Editing an antibody interface against the GlcG protein

The target was the GlcG protein from Pseudomonadota, possibly one domain of it: MSDRNSVSDVYLRPQITLSAAKKIIAAALNAAKESNLSLSVAVVDAAGDLTAFERSDRASGVTIDVALAKARTAARLQAPSKLFEDFINSGLNSFLATPGVTPLQGGVPVVVDGQVIGAVGVSGASGEEDNAIATRAAAAL

The starting binder was an antibody Fv: VH: EVQLVESGGGLVQPGGSLRLSCAASGFTLNNYSMTWVRQAPGKGLEWVSVIFLFGITAYADSVKGRFTISRHNSKNTLFLQMNSLRAEDTAVYYCAREDGLFGLVVWGQGTTVTVSS VL: DIQMTQSPSSLSASVGDRVTITCRASQSSDDDLNWYQQKPGKAPKLLIFAASISHTGAPSRFSGSGSGTDFTLTISSLQPEDFATYYCQQNKNITRRTFGQGTKLEIK

Backbone model:
């Protein structure tokens, strides 16, 4: 009845490359220049581990950890970090207790062929500006 | 191949009930926000309902209290339970997968619901 | 709810024409606006998201612009296969993602 070995002991997962991460960061920083914004931009892989990071000269130090946290959140959710911001702002306050999630918009997964290969996080402007730039950068490949 | 297939449509009397199914293949349905969209004959698209990650749901005012969106993880299937059906619920019903709150990227071909005496 | 008003409701144009379709939101949708194409008897297809970003596989002749309340879909050189109905959708309020009424494009 049962095929107990129909699923392999391992599965393959596409991984973002450094080259792709650099393209994403360049897209984010170019968009920031168009709007005269100073930002930190972090790209993580699908597991949420940092792959590349750049900070504009005038972006404050707090933006470093926030950009990374937004990126990691998006990779781990496989969804924009805005999802949790919207949940909490709609009154679902228990979502604040979710471990390892930073519920601030501006983290967006990088999707290729329907699979999350990594994520980008942006910090330094308004939440909406951060998220718009992250969304544009995630689509740069 | 990523695919969505709707079923369960048909002819039903006003006040009746139907349950629509949307079978997903090529991806794990529970990892995505899933949406029902309908289109009455000769009319535009109408957003109906969404189920997000962690089971959070939302509904259009026109169906709230009558329709229930749900999913069954072991069957990889989305459902729409439609109760107290009205003539204005007559439409083609599409299920769709949302990619990261960007938009509805994967669509089924639809199932037709006709509510008529 | 954010109401989405498209104009025109229909138009006819010739192959090679530049076509513009507009969508107006009743309140700001930031850049959170999608455009879909639907051919007769088929499910809709996402063309543009985030107001101006082309979805993978959308022909390059389609472009989106605008922000806030006023958005535009442009087809730079109309092709015979572009006969379809086009819908905008606001994506700012993720619990009420309303569509515009649609714009039917007929090719002469």
């Amino acid at each position: 009845m049962s095929d107990r070995n129909s699923v392999s002991d391992v599965y393959l997962r596409p991984q973002i490359t450094l080259s792709a991460a650099k393209k994403i960061i360049a897209a984010a920083l170019n968009a920031a220049k168009e709007s005269n914004l100073s930002l930190s931009v972090a790209v993580v892989d699908a597991a949420g581990d940092l792959t590349a990071f750049e900070r504009s000269d005038r972006a404050s130090g707090v933006t470093i950890d926030v950009a990374l946290a937004k990126a990691r959140t998006a990779a781990r959710l496989q969804a924009p970090s805005k999802l949790f911001e919207d949940f909490i702002n709609s009154g679902l306050n228990s979502f604040l207790a979710t471990p390892g999630v930073t519920p601030l918009q501006g983290g967006v997964p990088v999707v290729v062929d329907g699979q999350v290969i990594g994520a980008v996080g942006v910090s330094g402007a308004s939440g909406e500006e951060d998220n718009a730039i992250a969304t544009r950068a995630a689509a740069a490949l | 191949e990523v695919q969505l297939v709707e079923s369960g449509g048909g002819l039903v009397q006003p006040g009746g009930s139907l349950r629509l199914s949307c079978a997903a293949s090529g991806f794990t349905l529970n990892n995505y926000s899933m949406t029902w969209v309908r289109q009455a004959p000769g009319k535009g698209l109408e957003w109906v309902s969404v189920i997000f990650l962690f089971g959070i749901t939302a509904y259009a005012d026109s169906v709230k209290g009558r329709f229930t969106i749900s999913r069954h993880n072991s069957k990889n299937t989305l459902f729409l339970q439609m109760n107290s059906l009205r003539a204005e619920d007559t439409a083609v019903y599409y299920c769709a997968r949302e990619d990261g709150l960007f938009g509805l990227v994967v669509w089924g071909q639809g199932t037709t619901v006709t509510v008529s005496s | 709810d954010i109401q989405m008003t498209q104009s025109p409701s229909s138009l006819s144009a010739s192959v090679g024409d530049r076509v513009t379709i507009t969508c107006r939101a009743s309140q700001s949708s930031d850049d959170d606006l999608n455009w879909y194409q639907q051919k007769p008897g088929k499910a809709p297809k996402l063309l543009i998201f985030a107001a101006s970003i082309s979805h993978t596989g959308a022909p390059s002749r389609f472009s989106g612009s605008g922000s806030g309340t006023d958005f535009t879909l442009t087809i730079s050189s109309l092709q015979p296969e572009d006969f379809a109905t086009y819908y905008c959708q606001q994506n700012k309020n993720i619990t009420r993602r309303t569509f515009g009424q649609g714009t039917k494009l007929e090719i002469k």

The target site comprised a largely hydrophobic patch (Leu83, Phe84, Phe87, Leu92, Phe95), strand residues including Val108 and Val111, and polar helical positions such as Lys82, Asp86, Glu128 and Thr135. Binder residues are labelled heavy or light and numbered sequentially along each chain. All structures and binding effects here were computed, and none was measured. Each step edited the incumbent, the best design so far, and was compared with it.

Step 1 combined heavy p.Leu101Ile in CDR-H3 with light p.Ala50Asp and p.Ile53Phe in CDR-L2. Heavy Leu101 had rested on target Pro80 and Leu83, light Ala50 had grazed Thr135, and light Ile53 had lain against Thr135 and Arg136. The combination was predicted to be deleterious and was dropped. No reliable pose emerged, so the contacts offered no explanation.

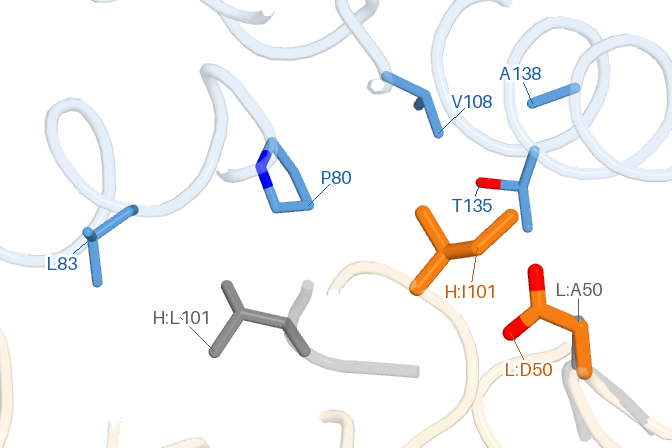
Heavy p.Leu101Ile and light p.Ala50Asp are laid onto the earlier pose near target Pro80, Leu83 and Thr135, with old side chains gray, new ones orange and target residues blue. Here and below, any dashes link polar atoms that lie close in one sampled model; only those that persist from model to model count as bonds in the text.

Step 2 made heavy p.Phe54Leu, heavy p.Gly100Leu and light p.Lys92Arg. Heavy Phe54, in CDR-H2, had contacted target Phe84 and Phe95, while heavy Gly100 and light Lys92 had only brushed Pro80 and Lys82, respectively. Predicted binding was reduced, and the incumbent stayed. The pose was uncertain, though losing a ring among target aromatics was one plausible cost.

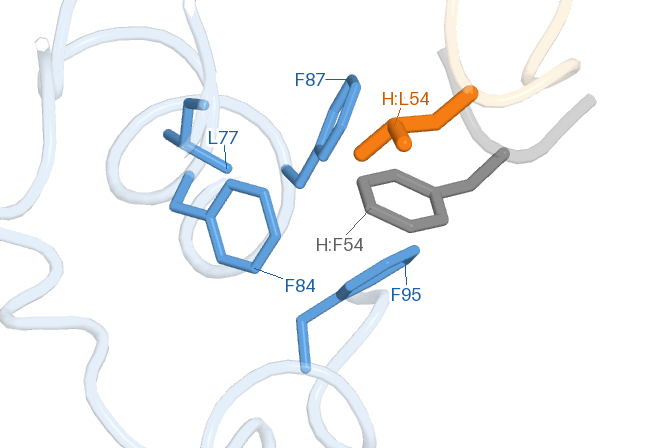
Heavy p.Phe54Leu is shown with target Phe84, Phe87 and Phe95.

Step 3 paired heavy p.Leu101Pro, at the contact with target Pro80 and Leu83, with light p.Asn93Ser, which had no steady partner. The pair was predicted to be beneficial and was kept. Heavy Pro101 now met target Val108 and Thr135, light Ser93 remained unengaged, and light Ile94 gained Phe87. Proline restricts the backbone and may have settled CDR-H3 against the strand, although neither edit was tested alone.

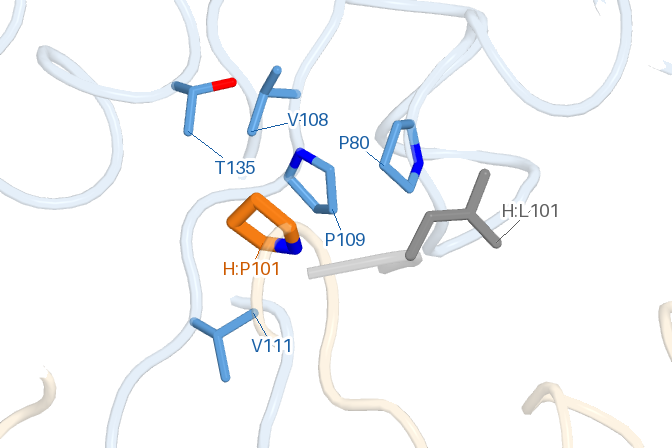
Heavy p.Leu101Pro is shown near target Pro80, Val108 and Thr135, with the old binder laid onto the new pose.

Step 4 introduced heavy p.Ile56Tyr and p.Phe102Leu. Heavy Ile56 had nestled against target Phe87, Leu92 and Phe95, whereas heavy Phe102 had just reached Val111. The variant was expected to be a much weaker binder and was discarded. It could not be placed confidently, but tyrosine may have been too bulky for that hydrophobic cluster.

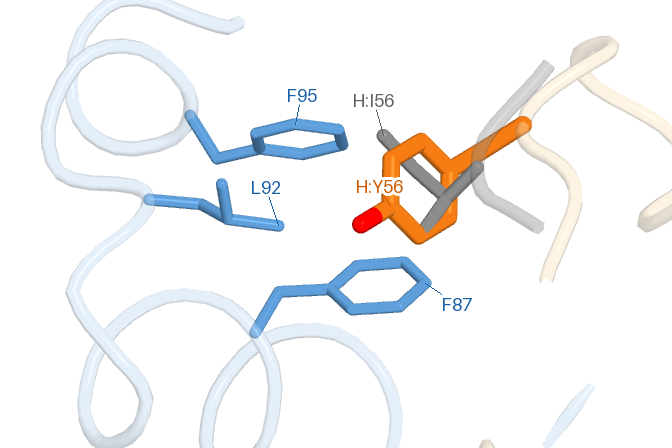
Heavy p.Ile56Tyr is shown with target Phe87, Leu92 and Phe95.

Step 5 was a single edit, light p.Asp32Tyr in CDR-L1, where the aspartate had made only glancing contact with target Lys82. It was predicted to be advantageous and entered the incumbent. The tyrosine packed against Lys82 and hydrogen-bonded to Gln105, while light Ile94 lost Asp86. A ring can cover lysine's hydrocarbon stem while its hydroxyl reaches a polar partner, which probably served better than the short acid.

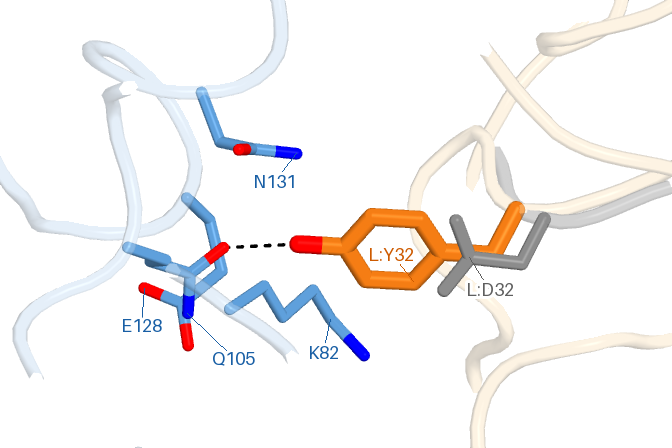
Light p.Asp32Tyr is shown with target Lys82, Gln105, Glu128 and Asn131.

Step 6 joined heavy p.Phe102Tyr to light p.Ile94Thr. Heavy Phe102 by then had no steady contact, and light Ile94, in CDR-L3, lay on target Phe87 and Ser90. Predicted binding was sharply reduced, so both edits were abandoned. No dependable pose resulted. Both edits added hydroxyls to nonpolar positions, and the smaller threonine may have covered the target poorly.

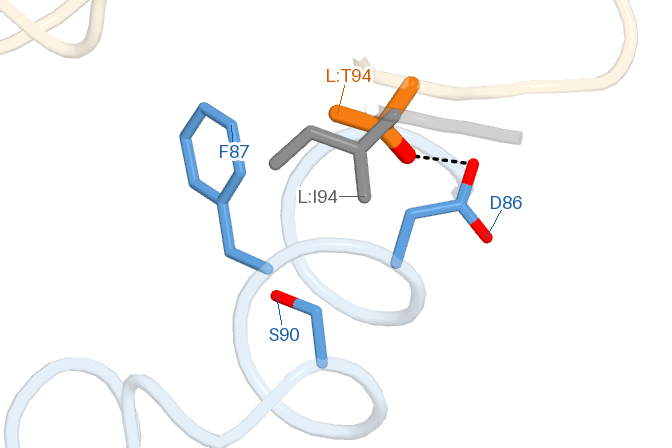
Light p.Ile94Thr is shown with target Asp86, Phe87 and Ser90.

Step 7 tried heavy p.Asn31His and p.Phe52Gly. Heavy Asn31, in CDR-H1, had skimmed target Gln78, and heavy Phe52 had spanned Leu83 and Phe87. The pair was predicted to be severely damaging and was rejected. The binder's placement was unresolved, but removing a whole ring would be expected to leave a hydrophobic gap.

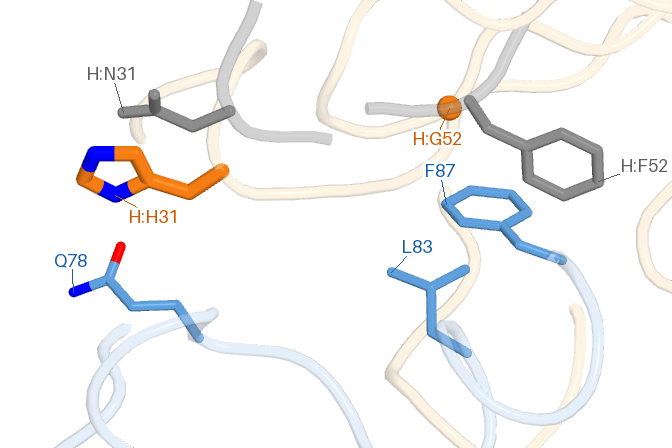
Heavy p.Asn31His and p.Phe52Gly are shown with target Gln78, Leu83 and Phe87.

Step 8 made light p.Asp31Lys and p.Asn91Gly. The aspartate had been at the edge of target Ala132, and the asparagine had lacked a steady partner. This design was predicted to bind far more weakly and was set aside. With no trustworthy pose and so little original contact, the cause remained unclear.

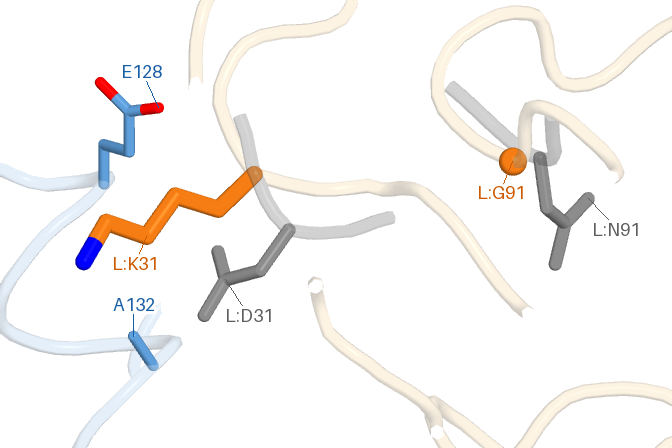
Light p.Asp31Lys and p.Asn91Gly are shown with target Glu128 and Ala132.

Step 9 combined heavy p.Asn31Tyr, beside target Gln78, with heavy p.Phe52Met, over Leu83 and Phe87. Predicted binding was reduced, and neither edit was retained. The tyrosine still only skimmed Gln78, and the methionine held Phe87 but lost Leu83. Despite new contacts from heavy Pro101 and light Tyr32, a flexible chain apparently could not replace the broad ring.

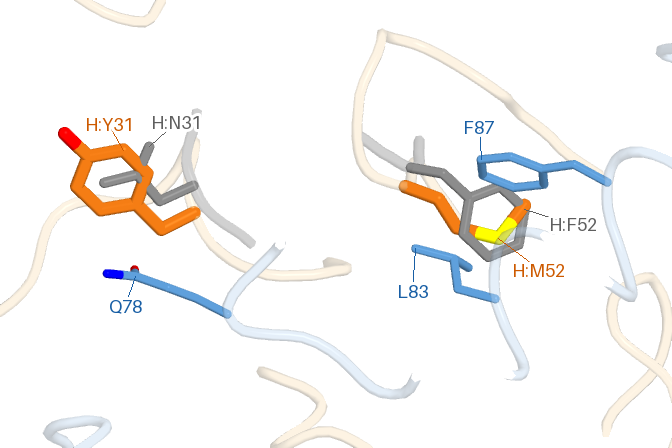
Heavy p.Phe52Met and p.Asn31Tyr are shown with target Gln78, Leu83 and Phe87.

Step 10 brought heavy p.Ile56Val, at the target's Phe87, Leu92 and Phe95 cluster, together with light p.Asp30Ser, whose acid had sat close to target Glu128. The result was expected to be a stronger binder and became the incumbent. Valine kept all three contacts, serine hydrogen-bonded to Glu128, and light Lys92 gained a salt bridge to that glutamate. Relief of charge repulsion was the likeliest reason, though the edits were not separated.

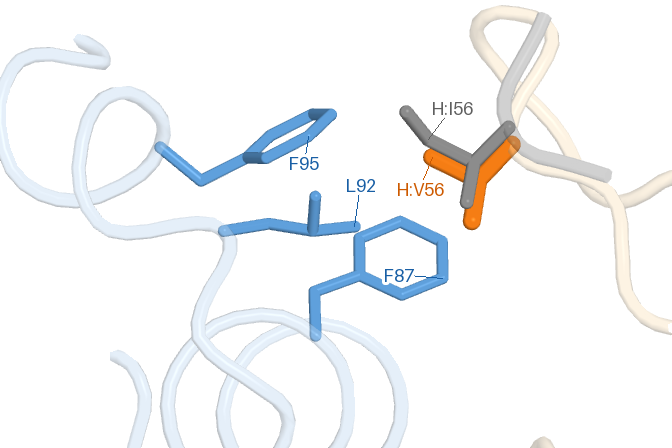
Heavy p.Ile56Val is shown with target Phe87, Leu92 and Phe95.

Step 11 paired heavy p.Gly100Leu with light p.Ile94Tyr. The glycine had grazed target Pro80 and Pro109, and the isoleucine had covered Asp86, Phe87 and Ser90. Predicted binding was improved, and both edits were carried forward. Heavy Leu100 packed against Pro80, while light Tyr94 reached Lys82 and Leu83 and made a backbone hydrogen bond with Asp86. Heavy Leu53 lost Leu83, but the larger side chains probably filled the interface better overall. The same leucine had appeared in step 2, so that loss may have reflected its companions or the earlier background.

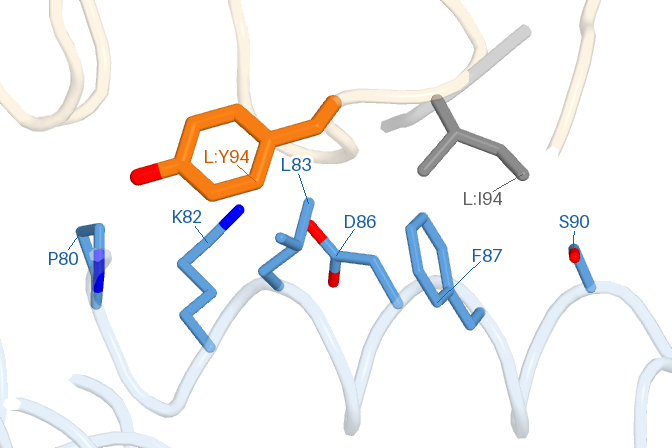
Light p.Ile94Tyr is shown with target Lys82, Leu83, Asp86 and Phe87.

Step 12 made light p.Tyr32Arg and p.Tyr94Phe. Light Tyr32 had engaged target Lys82, Glu128 and Gln105, and light Tyr94 had engaged Lys82, Leu83 and Asp86. The pair was predicted to be strongly deleterious, and both tyrosines stayed. Arginine hydrogen-bonded to Thr135 instead, while phenylalanine shifted to Asp86, Phe87 and Ser90 without the backbone hydrogen bond. Losing the packing on both sides of the Lys82 contact probably mattered.

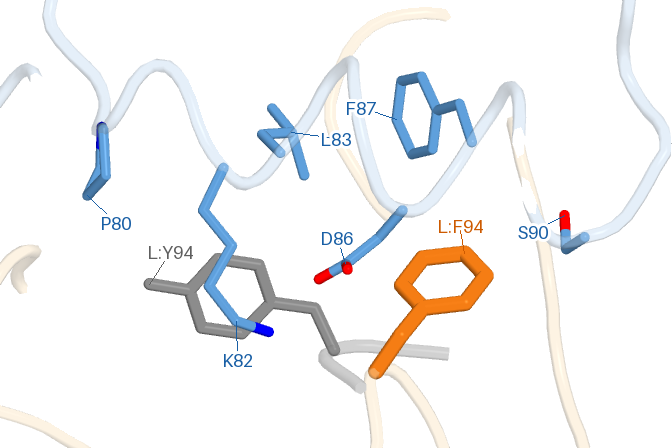
Light p.Tyr94Phe is shown with target Lys82, Leu83, Asp86, Phe87 and Ser90.

Step 13 introduced heavy p.Phe52Asp, over target Leu83 and Phe87, and heavy p.Leu53Val, which had marginal contact with Leu77 and Phe87. Much weaker binding was predicted, and the incumbent stood. Aspartate retained only Phe87, valine had no steady contact, and light Tyr94 lost Lys82 and its hydrogen bond. Heavy Phe54 picked up Leu83 and Phe87, but placing a charge against this nonpolar surface was probably too costly.

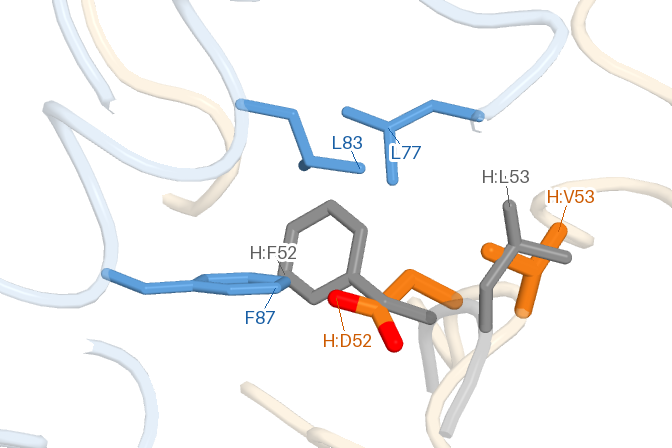
Heavy p.Phe52Asp and p.Leu53Val are shown with target Leu77, Leu83 and Phe87.

Step 14 tried light p.Asp31Asn and p.Thr95Ala. The aspartate had rested on target Ala132, and the threonine had brushed Phe87 and Ser90. The edits were predicted to be damaging and were dropped. Asparagine kept Ala132, but alanine disengaged, and light Tyr94 traded Lys82, Leu83 and its hydrogen bond for packing on Asp86 and Phe87. The threonine may have helped position its neighbour.

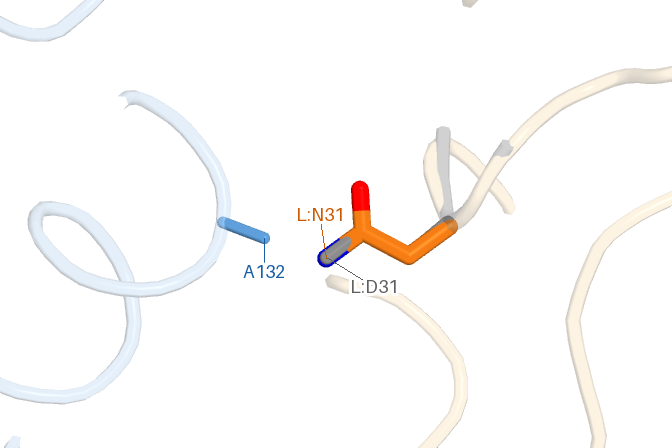
Light p.Asp31Asn is shown with target Ala132.

Step 15 combined light p.Asp31Ser, p.Asn91Tyr and p.Arg97Leu. Light Asp31 had touched target Ala132, light Asn91 had made a backbone hydrogen bond with Lys82, and light Arg97 had no steady partner. The variant was predicted to bind more tightly and replaced the incumbent. Serine loosened from Ala132, tyrosine preserved the bond, and leucine remained unengaged. Elsewhere, heavy Leu100 gained Leu83 and light Thr95 settled on Phe87, suggesting an indirect improvement in loop fit that no single edit could claim.

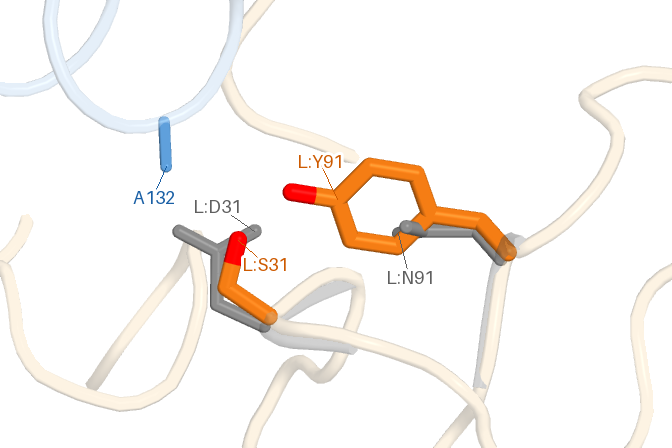
Light p.Asn91Tyr and p.Asp31Ser are shown with target Ala132.

Step 16 made light p.Ser31Thr, at the fringe of target Ala132, and light p.Thr95Leu, on Phe87. The pair was predicted to be about neutral and was not adopted. The new threonine still only grazed Ala132, and leucine added Asp86 while keeping Phe87. Hydrocarbon beside a carboxylate may have offered little.

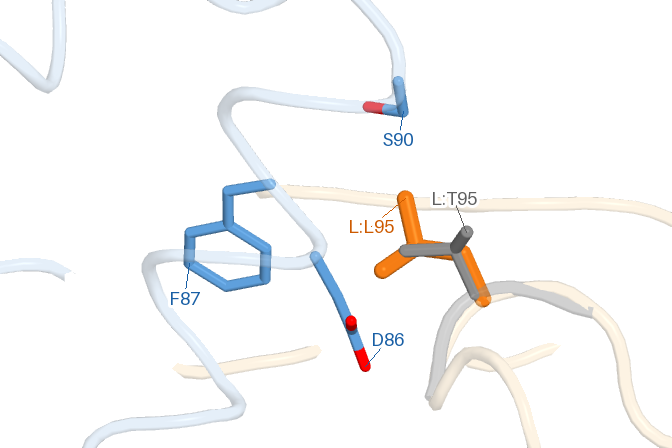
Light p.Thr95Leu is shown with target Asp86, Phe87 and Ser90.

The best design overall came from step 15 and accumulated the edits of steps 3, 5, 10, 11 and 15. It had a confidently modelled interface and was predicted to bind far more tightly than the start.

Its sequence was: VH: EVQLVESGGGLVQPGGSLRLSCAASGFTLNNYSMTWVRQAPGKGLEWVSVIFLFGVTAYADSVKGRFTISRHNSKNTLFLQMNSLRAEDTAVYYCAREDLPFGLVVWGQGTTVTVSS VL: DIQMTQSPSSLSASVGDRVTITCRASQSSSSYLNWYQQKPGKAPKLLIFAASISHTGAPSRFSGSGSGTDFTLTISSLQPEDFATYYCQQYKSYTRLTFGQGTKLEIK

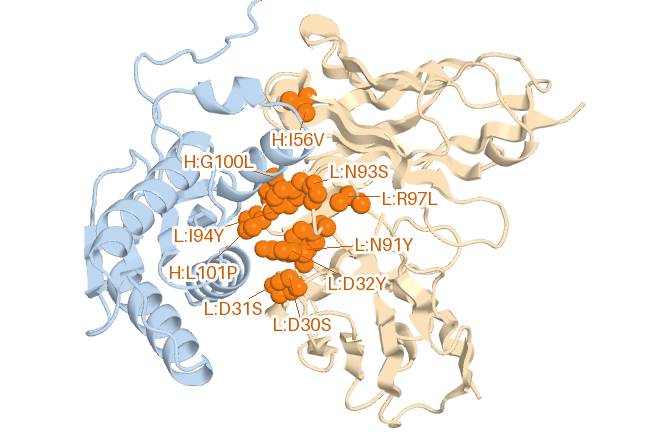
The final complex is shown with the target pale blue, the binder pale orange and side chains that differ from the start as orange spheres.

For the target's hydrophobic patch, the predictions favored aromatic heavy Phe52 and Phe54 and a compact aliphatic residue such as heavy Val56. They favored nonpolar heavy Leu100, Pro101 and Phe102 along target Pro80, Leu83, Val108 and Val111. Around target Lys82, Asp86 and Gln105, they favored light Tyr32 and Tyr94, which combined packing with hydrogen bonds, supported by backbone bonds from light Tyr91 and Lys92. Target Glu128 suited neutral light Ser30 and positive light Lys92. Light Phe49 and Ile53 covered target Thr135, and light Thr95 rested on Phe87.

The predictions argued against shrinking or charging heavy 52, enlarging heavy 56, replacing the tyrosines at light 32 and 94, and putting an acid beside target Glu128. Only light p.Asp32Tyr was tested alone, so the other preferences remained inferences from combined edits and modelled contacts.